The binder covered a surface of the hydrogenase maturation factor HypA where a helix near the N-terminus runs alongside the exposed edge of the C-terminal β-strand. The starting design, a 78-residue minibinder, paired its own first strand with that edge and laid its first helix against the target's helix, with its third helix touching the rim. All the structures and binding effects described here were computed, not measured in a laboratory.

Target sequence: MEPWIQEFKLHELSIVSSVLDQLDELKKQHEGAVFSKVGLRVGELAGVDVDCLRFGFEAVVKDTHWERLALEIEQVPRRQRCPACSEEFRAENWATTCPKCGETETVVVAGQELEIAYVEVEE

Starting binder: RRRRIEFSEEEQLVFKLSLAYRNGEISEEEIENLVKEFGKRARSEEALDFFKNLLKKVNSRYSSKFEKKFKEIKKKLQ

Here is the predicted structure of the unmutated complex.
Amino acid sequence: MEPWIQEFKLHELSIVSSVLDQLDELKKQHEGAVFSKVGLRVGELAGVDVDCLRFGFEAVVKDTHWERLALEIEQVPRRQRCPACSEEFRAENWATTCPKCGETETVVVAGQELEIAYVEVEE
Amino acid sequence: RRRRIEFSEEEQLVFKLSLAYRNGEISEEEIENLVKEFGKRARSEEALDFFKNLLKKVNSRYSSKFEKKFKEIKKKLQ
Repeated sequence: MEPWIQEFKLHELSIVSSVLDQLDELKKQHEGAVFSKVGLRVGELAGVDVDCLRFGFEAVVKDTHWERLALEIEQVPRRQRCPACSEEFRAENWATTCPKCGETETVVVAGQELEIAYVEVEE
Repeated sequence: RRRRIEFSEEEQLVFKLSLAYRNGEISEEEIENLVKEFGKRARSEEALDFFKNLLKKVNSRYSSKFEKKFKEIKKKLQ
């Protein structure tokens, strides 16, 4: 078994499959519409490799009725908020300390997203 | 003409259940939380039916376990 195939296929391909299942269901409610693009929001902390997600999407839609469906990914940066002083800041790497007051116990307010945001439809 | 269809909160919860189904085991506690949150946000019988069908695919016992809750949600939608 190829290790890179195992790592690549188990997570990102499952996400793609779930997205397409949802679109198949939504399409039943939008007769005659052509779905041209699906928009995803993917947080920095979602545990998702965006490049793998794009390549998995391309592979899964090829030679199917979804082949012309475009994928748009909004990557959402990790942001923290200090409960002590209310400072909101972008946390980079493992740094979660408030840059204003030094509080080390800050909370995540963005970056955990894994969502279907929208579908573009052409009529 | 192009337009966008925005995903509702209930559709996002259906998506989360689908992810759990495809990724393998999901705890009963997580299922209970998803059912609870879906009940708060449900607005259509179509979404309810889709959610119920996915849950049955996870484990058929959940259909029976949450039958009363799904009846309450359906009544609320009517």

Each mutant was built on the best design available at the time, which I call the parent. Mutations always refer to the binder.

R4A/E11M/F15Y/F50L was predicted to make a poorer interface than the parent. Alanine at strand position 4 gave up the arginine's salt bridge to target E120 and its contact with target Y118. In the first helix, Y15 kept most of the phenylalanine's contacts but lost target E115, while binder S18 lost its hydrogen bond to target S18. M11 and L50 kept their predecessors' partners. The cost could not be assigned to any one mutation.

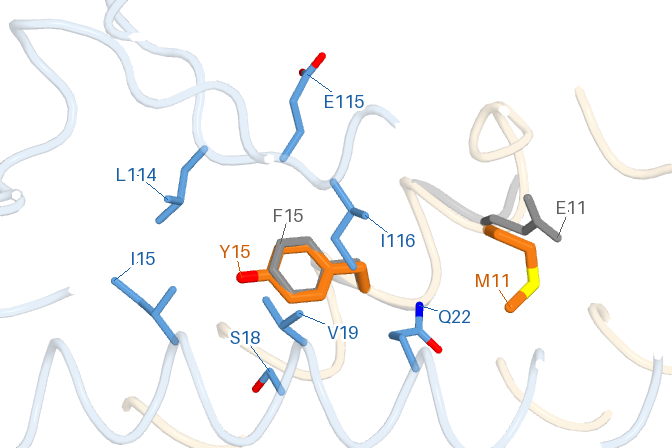
F15Y and E11M near target V19, Q22 and I116, with old side chains in gray, new ones in orange and target residues in blue. Only one of the repeated predictions is pictured each time, with dashes for its possible hydrogen bonds; a bond that most other predictions lack is treated as absent in the text.

Predicted affinity fell sharply with R3E/F7E/F15V/L19Y, and no reliable complex emerged. In the parent, binder R3 formed a salt bridge with target E123, while F7, F15 and L19 covered nonpolar target residues including I15, V19, L26 and I116. Facing one acid with another, putting a charge on that greasy surface and resizing two helix side chains were all plausible liabilities.

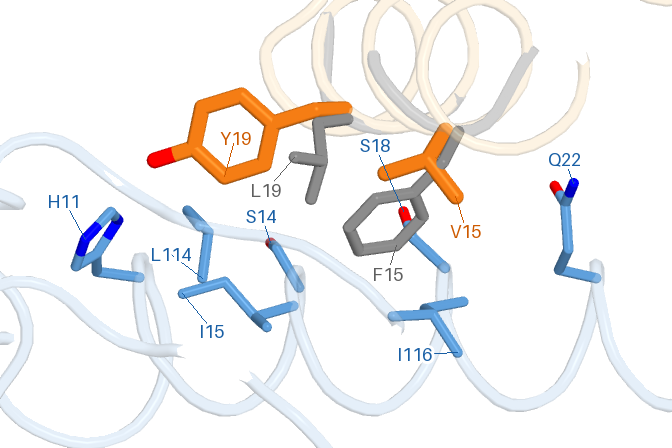
F15V and L19Y, overlaid on the parent's pose, near target I15, L114 and I116.

In the model, N53S appeared to leave the binder better at engaging the target. Neither asparagine nor serine at this third-helix position made a lasting contact with it. However, binder F50, about a turn away, now touched target Q22 as well as E25, so the smaller residue may have let the helix settle differently. This mutant became the parent.

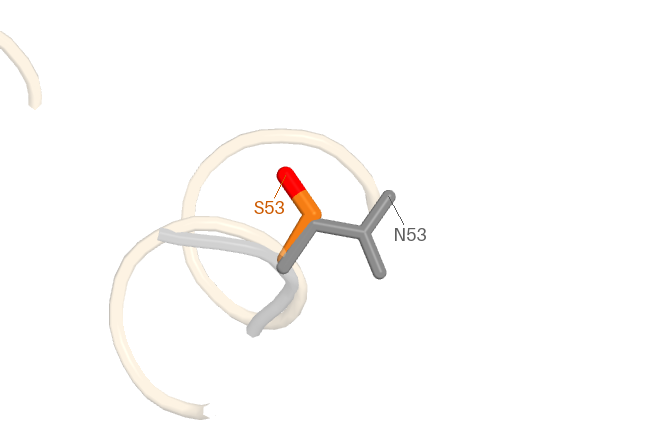
N53S, with no target residue close enough to be drawn.

R3E/F7D/L19H/R22Q seemed highly unfavorable to predicted binding. The model could not place it with confidence, so only the old contacts offered clues. Binder R3 and R22 had formed salt bridges with target E123 and D21, and neither replacement could do so. Aspartate and histidine also brought polar groups to where F7 and L19 had rested on largely nonpolar surface.

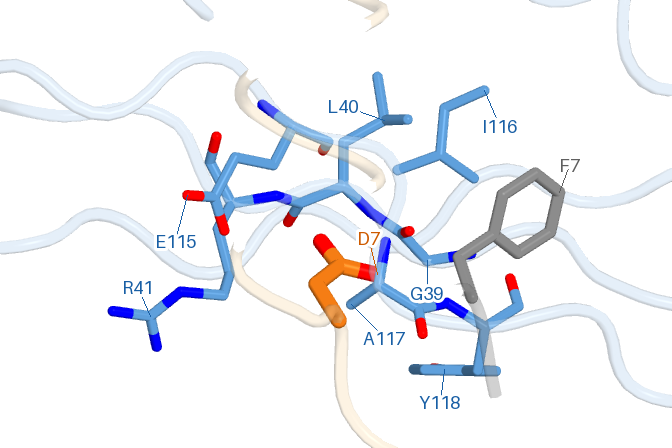
F7D, overlaid on the parent's pose, near target I116, A117 and Y118.

Against the parent, I5V/Q12I/R22K/F50M was computed to be weaker. V5 kept the strand's backbone hydrogen bonding to target V119 but, one carbon shorter, no longer reached target L26, H30 or V121. In the first helix, I12 could not make the glutamine's hydrogen bond to the target I116 backbone, whereas K22 preserved the salt bridge to target D21. M50 lost target Q22. Several losses could therefore have contributed, with the thinner packing at position 5 a reasonable suspect.

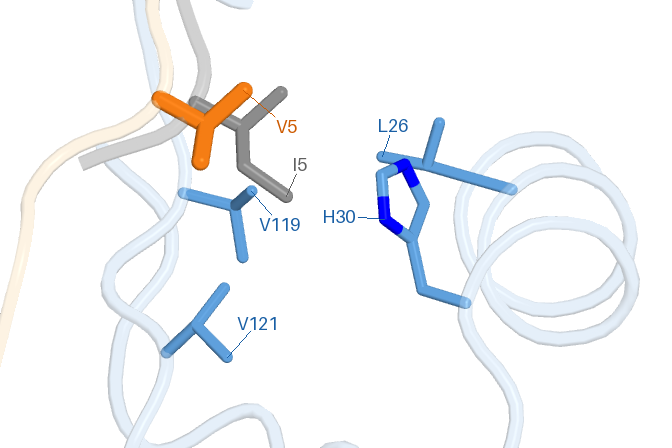
I5V beside target L26, H30, V119 and V121.

One would expect R4P/F15L/L19N/R22G to bind far more weakly than the parent, and it yielded no credible bound structure. Proline suits a paired strand poorly, and glycine both destabilizes a helix and removes the charge that had met target D21. The other two mutations reduced the nonpolar bulk that had covered target I15, V19, L114 and I116.

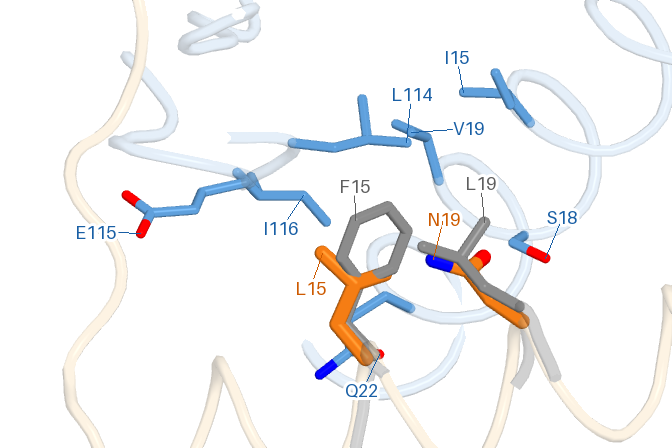
F15L and L19N, overlaid on the parent's pose, near target I15, V19, L114 and I116.

R4M gave a predicted interface about as good as the parent's. Methionine still lay against target Y118, although the salt bridge to target E120 was gone and binder R2 lost a contact with that same glutamate. Position 4 apparently did not need its charge when a nonpolar side chain could reach the tyrosine. The parent was retained.

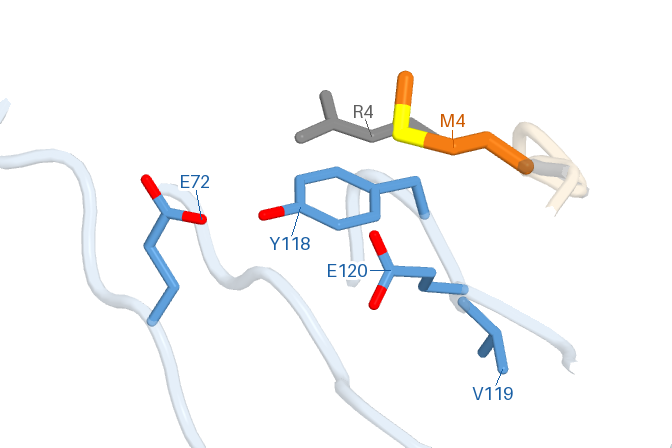
R4M next to target Y118 and E120.

Modelled affinity was greatly reduced by E11P. The contacts did not explain this: the backbone at position 11 still hydrogen-bonded to target Q22, and little changed elsewhere. Proline lacks an amide hydrogen and restricts the backbone, so it may have strained the beginning of the binder's first helix.

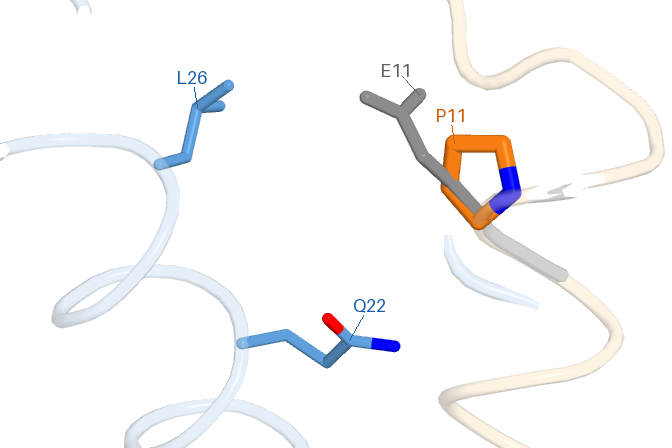
E11P near target Q22 and L26.

In the calculations, F15L/K52R left the binder much worse at holding the target, with no dependable docking. Binder K52, in the third helix, had made no persistent target contact, whereas F15 had bridged S18 and V19 on the target helix and E115 and I116 on its strand. I would suspect that leucine was too small to span that groove, though it was not tested alone.

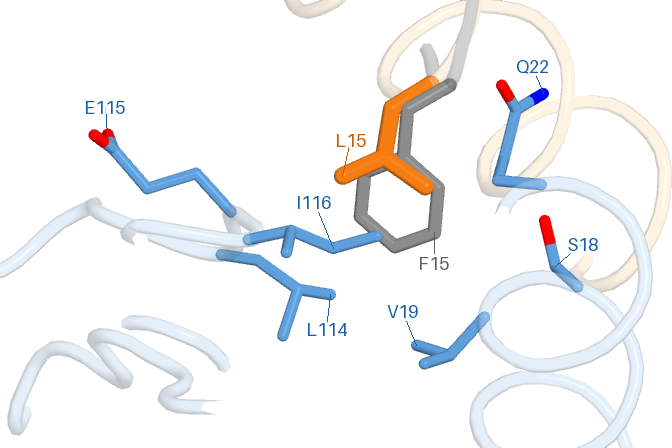
F15L among target S18, V19, E115 and I116.

F50W seemed inconsequential for predicted binding. Tryptophan lay against target Q22 and E25 just as phenylalanine had, while binder V14 lost its contact with that glutamine. This polar rim evidently had room for a larger ring but offered it nothing more, and F50 stayed.

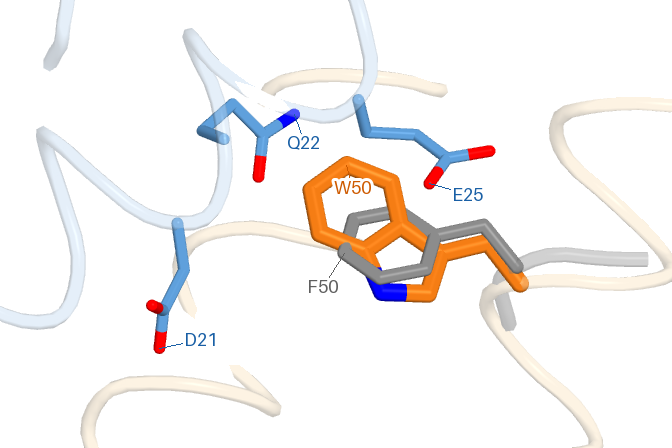
F50W beside target D21, Q22 and E25.

Compared with the parent, R1H/R3H/S18Y/F50R was far weaker in the model. Both histidines maintained the backbone pairing of the strand, but H3 lost the salt bridge to target E123. In the first helix, Y18 exchanged the serine's hydrogen bond to target S18 for one to target D21. R50 made no sustained target contact, and binder residues 11 and 14 both let go of target Q22. The new hydrogen bonds, including one from binder N23 to target S14, apparently did not compensate.

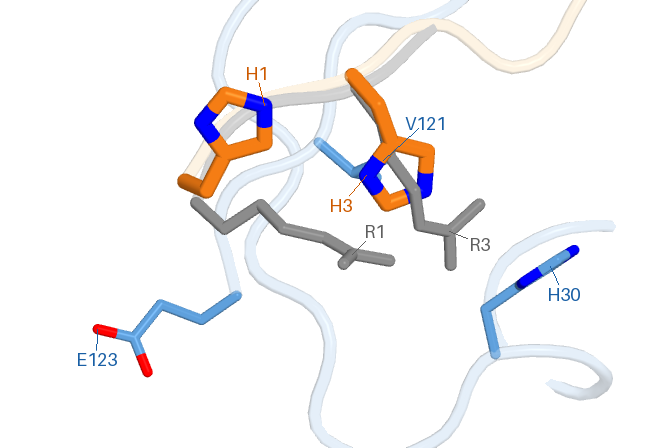
R3H and R1H near target H30, V121 and E123.

The S18Y/A20L/R22G/F50L mutant would be expected to bind much less tightly than the parent, and its position on the target was left uncertain. It removed the hydrogen bond between the two chains' S18 residues, the salt bridge to target D21 and the ring lying on target Q22 and E25. Binder A20 had made no regular contact with the target, so any effect of leucine there was hard to read.

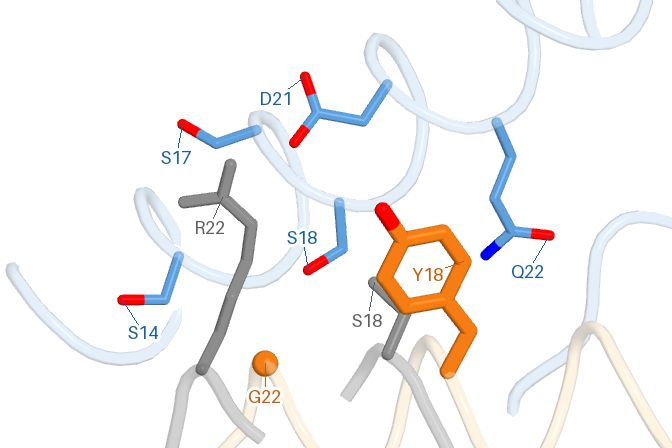
R22G and S18Y near target S17, S18 and D21.

S18Y on its own was predicted to give a far poorer interface, again without a trustworthy complex. This mutation was thus sufficient for a large loss, whatever its companions had contributed earlier. Binder S18 had hydrogen-bonded to target S18 where the two helices approach closely, and a bulky ring there probably prevented them from seating as before.

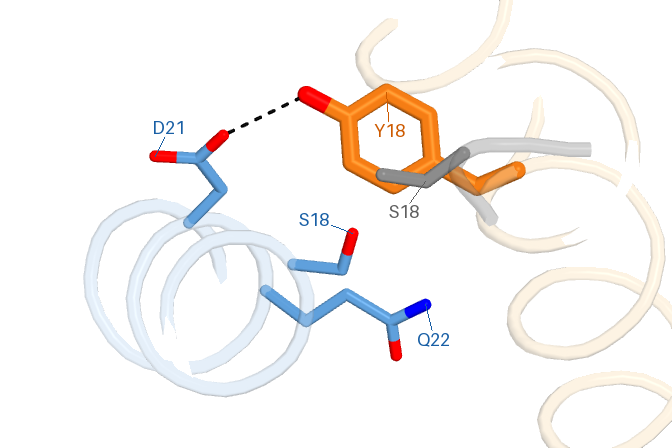
S18Y facing target S18, D21 and Q22.

Computed affinity dropped with F7Y. In the loop following the binder's strand, tyrosine kept the backbone hydrogen bonding to target A117 and gained a hydrogen bond to target Q22, but lost contact with target L26, Y118 and V119. Satisfying the hydroxyl may have drawn the ring off this nonpolar patch, at a cost greater than the new bond was worth.

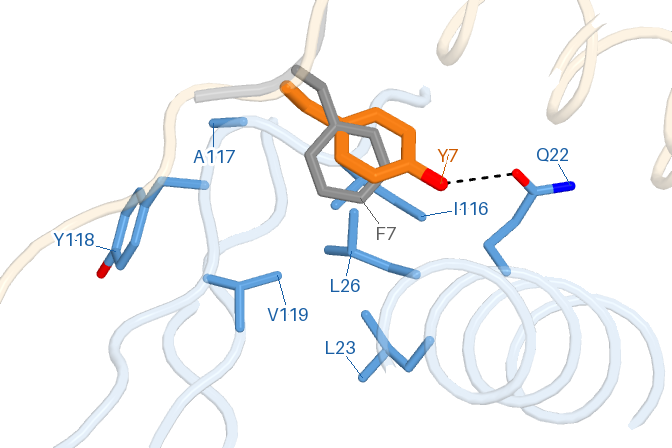
F7Y among target Q22, L26, I116 and V119.

In the model, F7M/S8G/E11S/N23E made the binder better at gripping the target. Methionine gave up target Q22 and V119 but kept L26, I116 and Y118, and added side-on contact with A117 to the existing backbone pairing. G8, like the serine before it, had no steady partner, and position 11 retained its backbone hydrogen bond to target Q22. Further along the first helix, N23 had only grazed target H11 and S14, whereas the longer glutamate hydrogen-bonded to the histidine and rested on the serine. Binder F15 also shifted from target E115 to L114. The extra reach of E23 and the flexibility of M7 were both plausible contributors, but neither was isolated. All four mutations passed into the new parent.

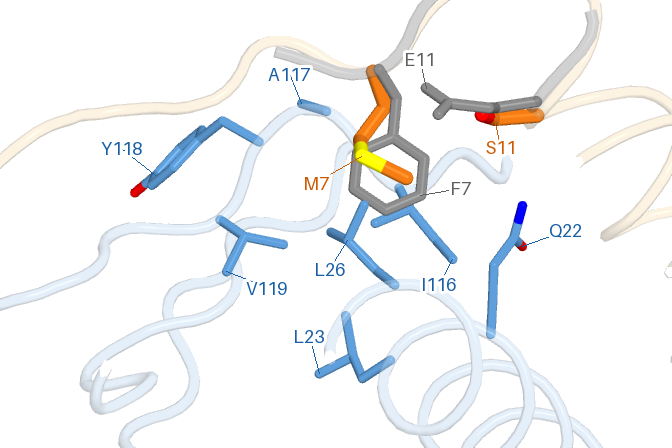
F7M and E11S near target Q22, L26, I116 and Y118.

R4I/Q12H seemed favorable to predicted binding. Isoleucine kept contact with target Y118 and E120 without the salt bridge, and H12 stayed against target E115 but lost the hydrogen bond to the target I116 backbone. With only polar bonds lost, the contacts did not account for the gain. A β-branched residue may have steadied the binder's strand, although the histidine could equally have mattered. Both were carried forward.

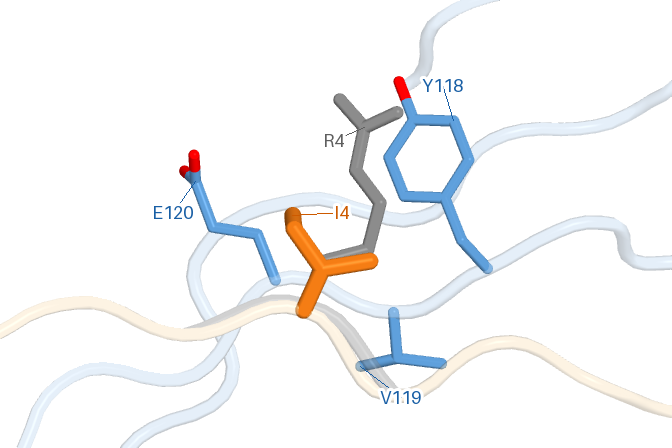
R4I beside target Y118, V119 and E120.

Set against this parent, R2Y was about equivalent in the prediction. The arginine in the binder's strand had formed salt bridges with target E120 and E122, and tyrosine simply lay across both, while binder R3 lost a hydrogen bond to target H30. Packing may have offset the lost charge pairs on this exposed face. The mutation was not adopted.

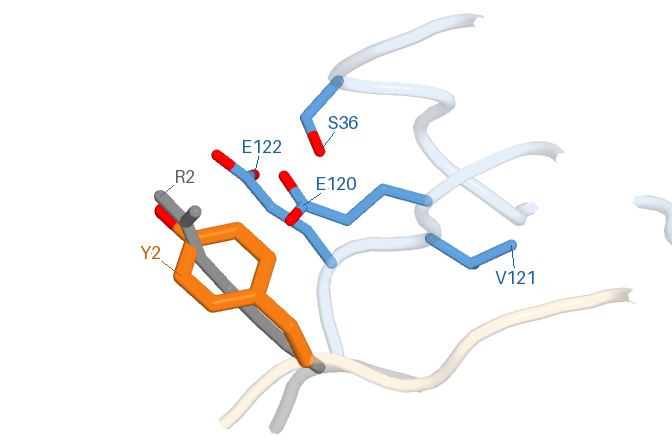
R2Y near target E120 and E122.

The best design overall therefore carried R4I/F7M/S8G/E11S/Q12H/N23E/N53S. It was predicted to bind far better than the starting design, with a confidently modelled interface.

Final binder: RRRIIEMGEESHLVFKLSLAYREGEISEEEIENLVKEFGKRARSEEALDFFKSLLKKVNSRYSSKFEKKFKEIKKKLQ

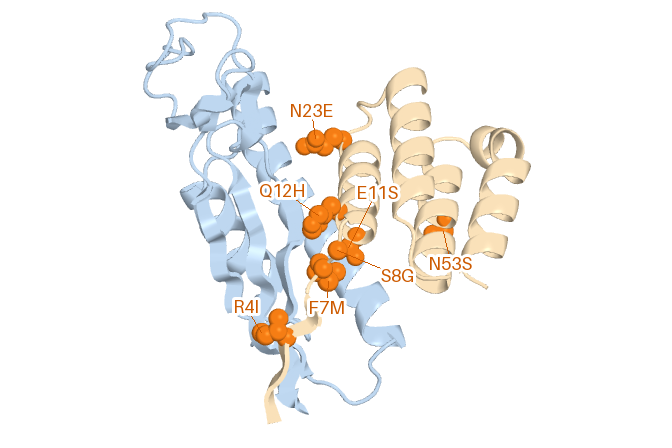
The final complex, with the target in pale blue, the binder in pale orange and the side chains that differ from the start as orange spheres.

Taken together, the predictions favored a binder that extends the target's sheet, with binder positions 1, 3, 5 and 7 pairing with the backbone of target E123, V121, V119 and A117. They also favored nonpolar side chains in the groove between the target's strand and helix: isoleucine at 5 against L26 and V121, methionine or phenylalanine at 7 against L26 and I116, phenylalanine at 15 against V19 and I116, and leucine at 19 against I15. Position 18 did best as a small serine facing target S18. Around this core, the best design placed arginines at 3 and 22 opposite target E123 and D21, and glutamate at 23 by target H11. Positions 2 and 4 tolerated uncharged side chains large enough to reach the target's strand, and position 50 accepted either phenylalanine or tryptophan.

The clearest things to avoid, by these predictions, were tyrosine at 7 or 18 and proline at 11, each unfavorable alone. Acids at 3 or 7, smaller side chains at 5 or 15, polar ones at 19 and glycine at 22 also appeared only in mutants modelled as weaker, though always alongside other changes.